# Tuning a nanobody against a bacterial GIY-YIG protein

The target is a bacterial GIY-YIG domain-containing protein: MAAKSKPAGKKDKSAPWMLYLLRCTDLSLYTGITNNLARRFQMHQNGKASRYTRTRRPVELCYSEICGSRAQALVRECAVKAYSREKKEKLILAPQHRPASPATARTPSF

The starting binder is a nanobody: QVQLQESGGGLVQAGGSLRLSCAASGSVSSFNYAGWYRQAPGKQREFVAISLRRGTSYAGSVKGRFTISRDNAKNTVYLQMNSLEPEDTAVYYCNVLPRTSTYWGQGTQVTVSA

The predicted pose of the binder on its target:
Amino acid sequence: MAAKSKPAGKKDKSAPWMLYLLRCTDLSLYTGITNNLARRFQMHQNGKASRYTRTRRPVELCYSEICGSRAQALVRECAVKAYSREKKEKLILAPQHRPASPATARTPSF
Amino acid sequence: QVQLQESGGGLVQAGGSLRLSCAASGSVSSFNYAGWYRQAPGKQREFVAISLRRGTSYAGSVKGRFTISRDNAKNTVYLQMNSLEPEDTAVYYCNVLPRTSTYWGQGTQVTVSA
Repeated sequence: MAAKSKPAGKKDKSAPWMLYLLRCTDLSLYTGITNNLARRFQMHQNGKASRYTRTRRPVELCYSEICGSRAQALVRECAVKAYSREKKEKLILAPQHRPASPATARTPSF
Repeated sequence: QVQLQESGGGLVQAGGSLRLSCAASGSVSSFNYAGWYRQAPGKQREFVAISLRRGTSYAGSVKGRFTISRDNAKNTVYLQMNSLEPEDTAVYYCNVLPRTSTYWGQGTQVTVSA
């Protein structure tokens, strides 16, 4: 591999599976899962990821979360795809989730 | 569109610490994704840490020693690396997805001597 600063499009097999939402140009939301979000996002922008997003480019990443295994991501994808539009929008607007501290109560970051 | 400035690498003895920074400028609004990857000589690039809108995750080899964090007001992502070992020697790359494109830093060398 000659290029040192940019990935060659290979999937990173060691990353966890993630759920993400894309805002499409028509303001609709696309739900997806991947274990290589940077690569998958670029495929969407290049029109090579799904028929839905290909005709609705440019897209913007507006939400992401760790799922863990592929099986966990598939379960989460199913759940999120069943959310109403309002519930998806609330998910996007929620502050970043922080782990609970043993010494203090968690405070949302704004 | 987006420019990334990585810093904080260098030479350190085993057991030492380094803090890497990746400052983004340009059309950055928020980080729904920020990550650190590394590539050692003769090896494929590997995942180190990611910070998503909800959750963080670490490669097993660095969990408990490395911490990803960010300062959204400064559009900066950090990697705190503690208890460094020679096996952590690599070029470290930050990776962000601020709007409609993916961006990679040019890399910073971390060398851990025995």

The nanobody sits against the target's strand residues L61 to I66, reaching P16 and M18 as well as a helix that includes L37 to Q45. Its three binding loops, CDR1 to CDR3, all take part. Numbering is sequential along each chain and follows no antibody scheme.

Every structure and binding verdict here is computed, not measured. Each candidate makes one substitution in the best design so far and is compared with it, and only improvements carry forward.

## 1. N32I

With N32I, predicted binding weakens. In CDR1, N32 hydrogen-bonds to the backbone of target L61. Isoleucine packs along target L61, C62 and Y63 but cannot make that bond, and binder R53 loses contacts with target Y63 and S64. The added packing seems too little to compensate.

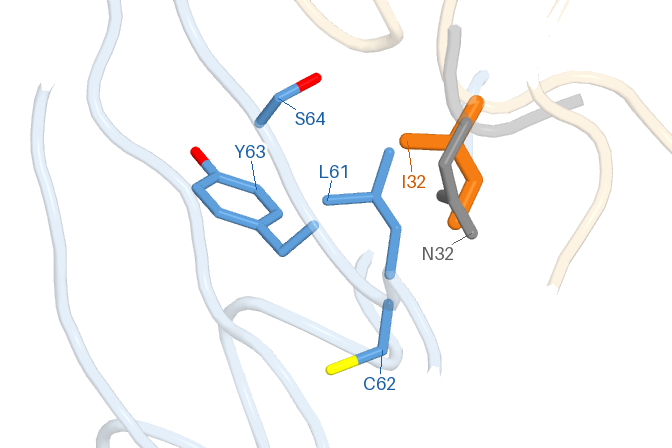
N32I beside target L61, C62, Y63 and S64, with the old side chain gray, the new one orange and target residues blue. In every panel, a dashed line is a polar contact in that particular model; only those that persist from model to model count as bonds in the text.

## 2. L52M

L52M appears detrimental to modelled binding. In CDR2, both side chains rest against target M18, S64, E65 and I66. With methionine, however, the nanobody shifts and loses hydrogen bonds to target S64 and Q42, suggesting that the longer chain fits less well.

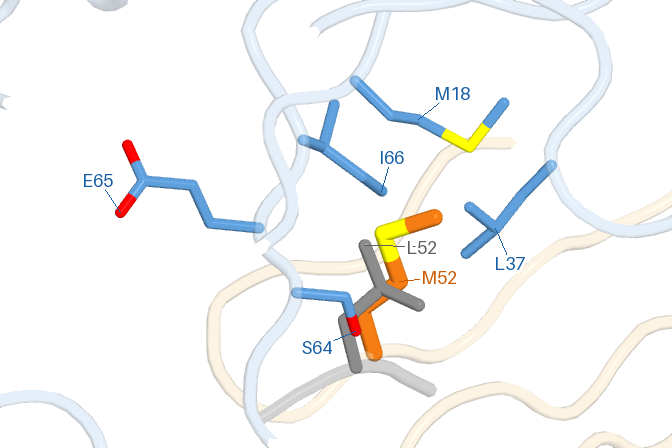
L52M among target M18, L37, S64, E65 and I66.

## 3. R99W

The predicted affinity with R99W falls far below that of the best design so far. In CDR3, R99 only grazes target F41, E60 and L61. The tryptophan variant cannot be placed reliably on the target, so its contacts offer no explanation.

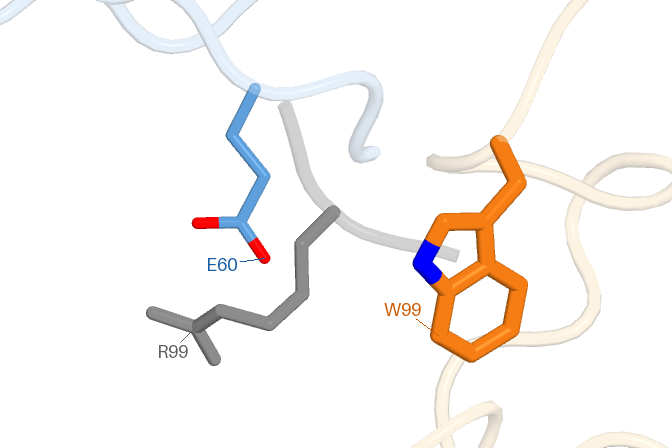
R99W near target E60, with the variant laid onto the earlier design's pose.

## 4. R53V

Predicted binding is improved under R53V, which carries forward. In CDR2, R53 hydrogen-bonds to the backbones of target I92 and A94. Valine gives up those bonds but keeps its hold on target Y63 and S64. In a shifted pose, it adds packing against target Q96 and a backbone bond with H97. A compact nonpolar group may suit this spot better.

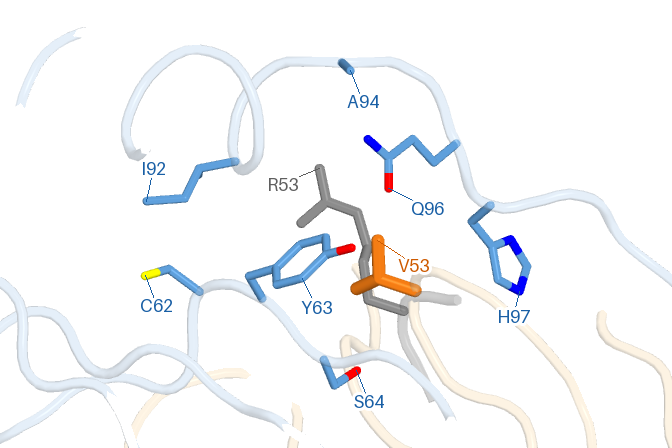
R53V with target Y63, S64, I92, A94, Q96 and H97.

## 5. V53G

V53G leaves predicted affinity greatly diminished. Glycine retains only glancing contact with target S64, Q96 and H97. The pose moves, and neighbouring binder R54 loses its backbone bond with target S64. Valine probably supplies both packing and a restraint on loop flexibility that glycine cannot.

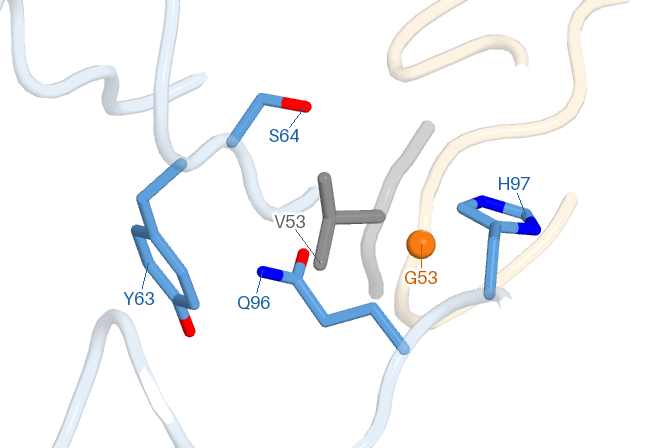
V53G beside target Y63, S64, Q96 and H97.

## 6. S51A

The S51A variant is predicted to bind about as well as the best design so far. In CDR2, S51 hydrogen-bonds to target H97, while alanine makes no lasting contact. That bond seems dispensable, but with nothing gained, serine stays.

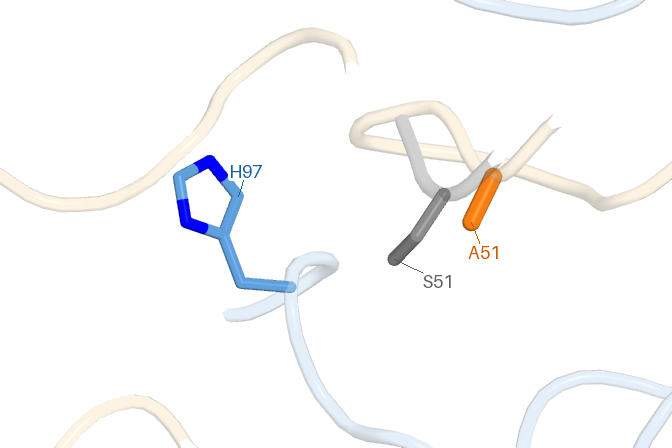
S51A near target H97.

## 7. L52G

With L52G, predicted binding weakens sharply. Leucine's packing against target M18 and S64 to I66 dwindles to faint contact. The nanobody resettles, bringing its Y33 against target M18 and its S57 against target I66, but these additions apparently cannot replace the missing hydrophobic side chain.

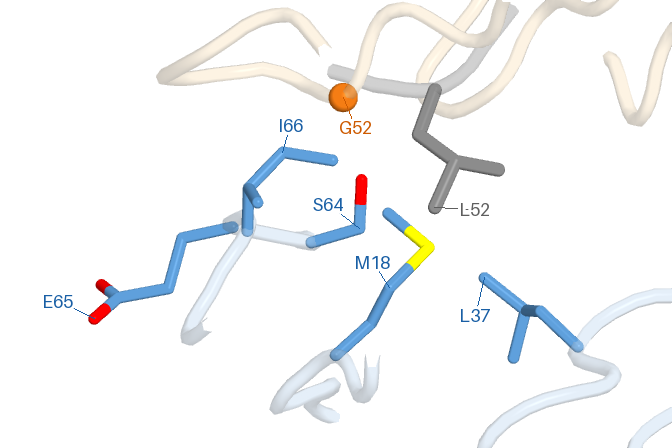
L52G among target M18, L37, S64, E65 and I66.

## 8. G55S

G55S appears highly detrimental to modelled binding. Either residue merely brushes target I66 from CDR2. Yet the pose changes, and despite a new backbone bond to target K13, binder N32, Y33 and V53 each lose a contact. Glycine may allow a backbone bend that serine resists.

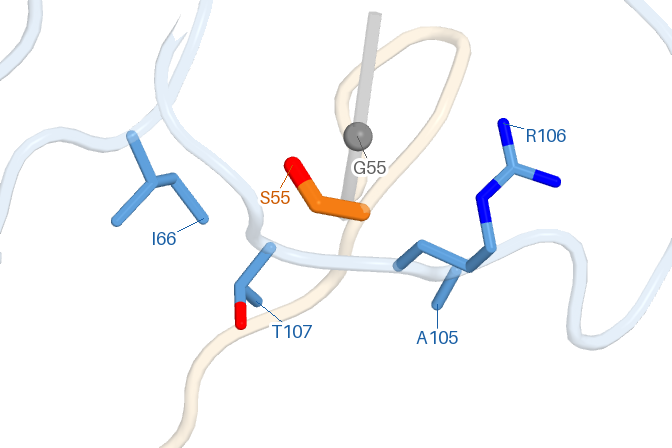
G55S with target I66, A105, R106 and T107.

## 9. R99V

The predicted affinity with R99V trails that of the best design so far by a wide margin. In the current pose, binder R99 forms a salt bridge with target E60. Valine packs against E60 and gains a backbone bond with target L61 as the nanobody shifts. Losing the charge pairing plausibly outweighs both.

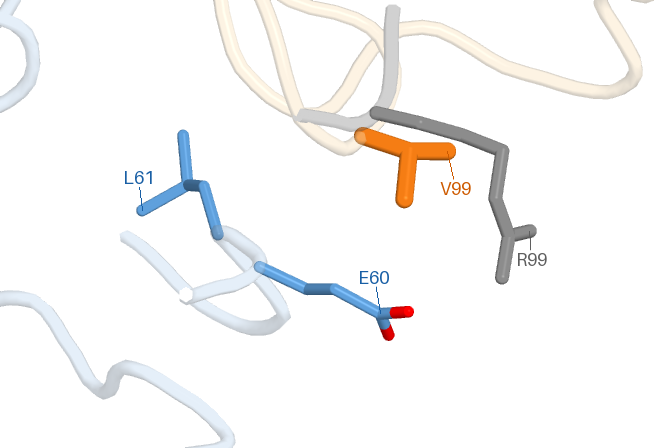
R99V beside target E60 and L61.

## 10. A34E

Predicted binding is improved under A34E, which joins R53V in the design. Neither alanine nor glutamate at this CDR1 position holds a steady contact with the target in this comparison, so the contacts do not explain the gain.

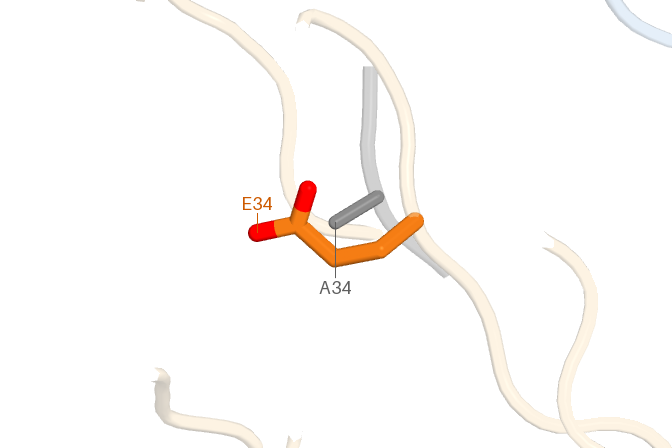
A34E, with no target residue close enough to draw.

## 11. R54T

R54T leaves predicted affinity much reduced. In CDR2, R54 lies against target Y63 and E65 and pairs its backbone with target S64 and I66. Threonine keeps the E65 contact and bonds to the I66 backbone, but the backbone pairing disappears, including that of binder V53. This disruption is the likely cost.

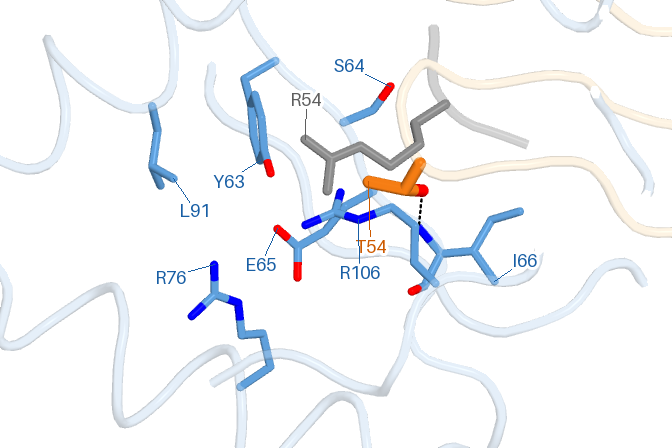
R54T with target Y63 to I66, R76, L91 and R106.

## 12. T102K

The T102K variant is predicted to bind far less well than the best design so far. In CDR3, T102 touches target A38 and hydrogen-bonds to Q42. Lysine does neither, and in the altered pose binder T100 loses its bond to target Q45. A long, charged chain seems poorly suited to this helix surface.

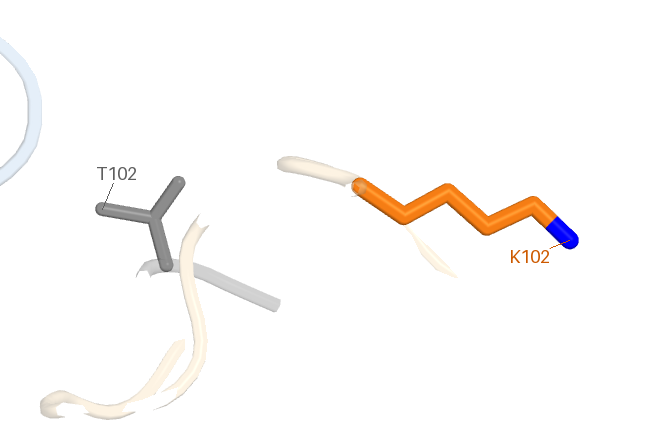
T102K, with the old binder laid onto the new pose and no target residue close enough to draw.

## 13. R99L

With R99L, predicted binding weakens. Here binder R99 only skims target F41, E60 and L61, and leucine skims F41 alone. Such faint contacts explain little, although every replacement tried at this position removes a positive charge near the target's acidic E60.

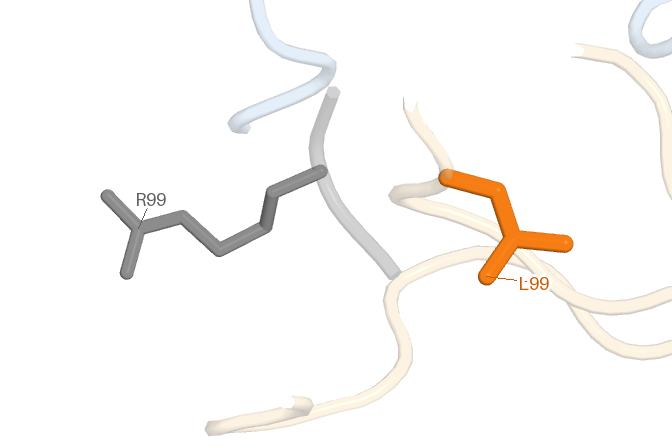
R99L, with the old binder laid onto the new pose and no target residue within drawing range.

## 14. G55W

G55W appears highly detrimental to modelled binding. Binder G55 scarcely reaches target I66, and the tryptophan variant has no trustworthy pose to inspect. Together with G55S, the result suggests that this part of CDR2 needs glycine's small size or backbone freedom.

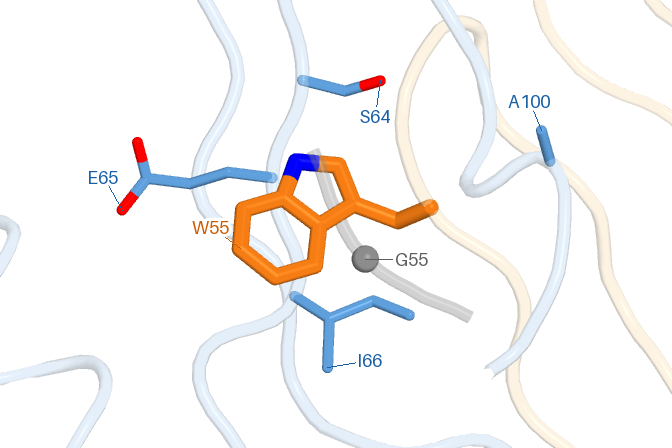
G55W with target S64, E65, I66 and A100.

## 15. Y33M

The predicted affinity with Y33M exceeds that of the best design so far, and it is kept alongside A34E and R53V. In CDR1, methionine meets target L37 and A38 just as tyrosine does, while binder I50 gains packing against target P16. A flexible, nonpolar chain may settle against this hydrophobic patch more easily than a rigid ring.

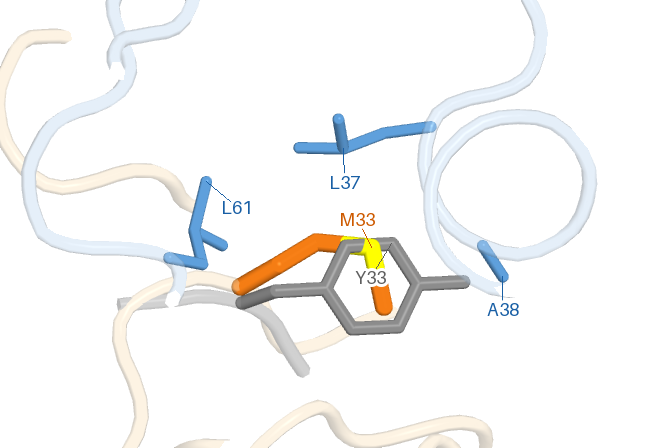
Y33M beside target L37, A38 and L61.

## 16. L52I

Predicted binding is severely impaired under L52I. Isoleucine still packs against target M18 and S64 to I66, but the position's backbone bond to target R98 disappears. Binder N32 and V53 also each lose a bond to target S64. Moving the side chain's branch closer to the backbone may upset the alignment of the loops.

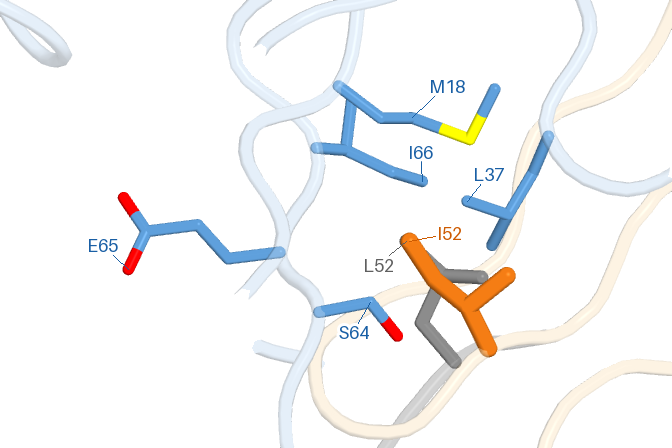
L52I among target M18, L37, S64, E65 and I66.

## 17. N32I

In the current design, N32I leaves predicted affinity about unchanged, so asparagine stays. Isoleucine again trades the bond to target L61 for broader packing, but now its backbone bonds to target S64 and R98. Those bonds may offset the penalty seen in candidate 1. The same substitution can behave differently once its surroundings change.

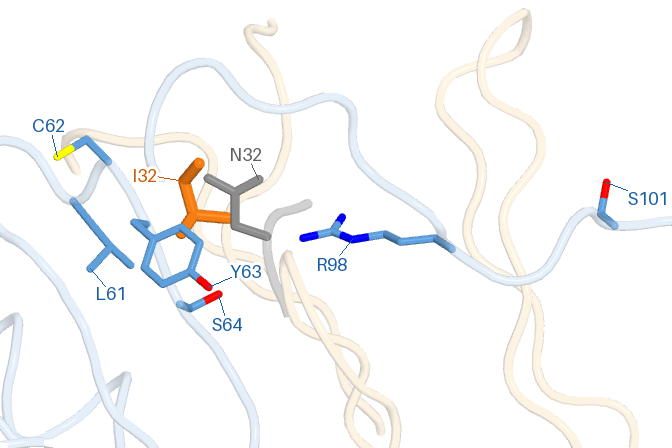
N32I with target L61 to S64, R98 and S101.

## 18. R54V

The R54V variant is predicted to bind about as well as the best design so far, and is not adopted. Valine replaces arginine's hydrogen bond to target Y63 with packing, and preserves the backbone pairing with target S64 and I66. Similarly shaped threonine loses that pairing in an earlier design, so the pairing may matter more than the charge.

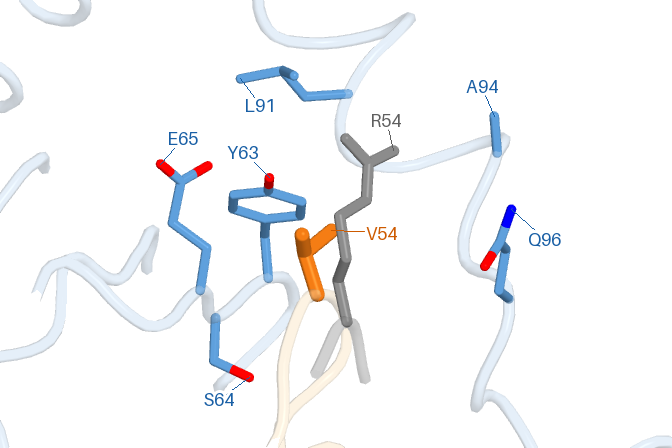
R54V with target Y63, S64, E65, L91, A94 and Q96.

## 19. R54H

With R54H, predicted binding weakens. Histidine keeps the backbone pairing and lies against target Y63, E65 and H97. It loses the hydrogen bond to target Y63, but so does valine without evident cost. The contacts leave the drop unexplained, and pairing alone seems insufficient.

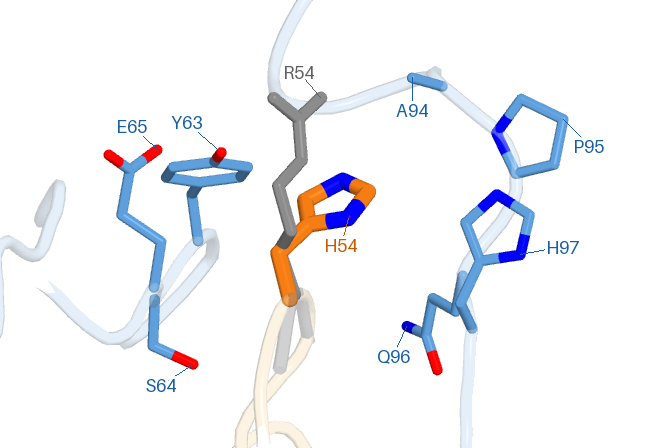
R54H with target Y63 to E65 and A94 to H97.

## The resulting design

The best design overall is candidate 15, carrying Y33M, A34E and R53V: QVQLQESGGGLVQAGGSLRLSCAASGSVSSFNMEGWYRQAPGKQREFVAISLVRGTSYAGSVKGRFTISRDNAKNTVYLQMNSLEPEDTAVYYCNVLPRTSTYWGQGTQVTVSA

It is predicted to bind far better than the starting nanobody, with a confidently modelled interface. In this model, binder E34 forms a salt bridge with target R98. That could help explain A34E, although the bridge is not seen when the substitution is first made.

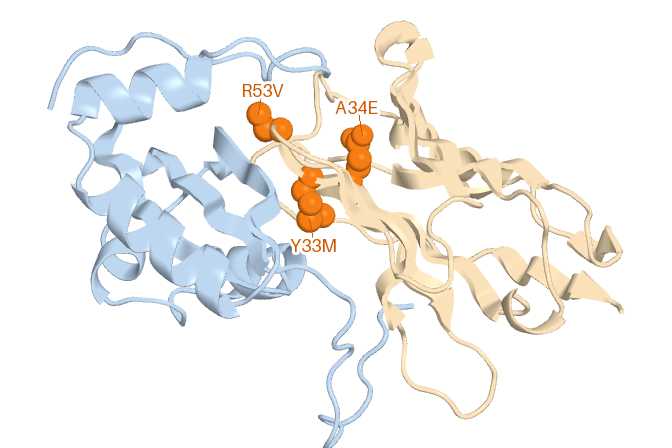
The whole final complex, with the target pale blue, the binder pale orange and side chains that differ from the start as orange spheres.

## What this target wants from a binder

The predictions favor a CDR2 that pairs its backbone with target S64 and I66. Binder position 52 prefers leucine over methionine, isoleucine or glycine, position 53 does best with compact valine, and position 55 favors glycine. Position 54 accepts arginine or valine, while histidine and especially threonine fare worse.

Along the target's helix, the models favor flexible, nonpolar methionine at binder position 33 and small, polar threonine at 102. They also favor glutamate at 34 and arginine at 99, possibly to complement target R98 and E60. Binder position 32 takes asparagine, with isoleucine tolerated only in the later design. Binder F47, I50 and L97 supply further hydrophobic packing, though no candidate tests them.

The predictions argue against stripping the side chain from binder position 52 or 53, adding one at 55, making 99 hydrophobic or placing lysine at 102. Even a conservative substitution deserves caution if it disturbs the backbone bonds along the target's strand.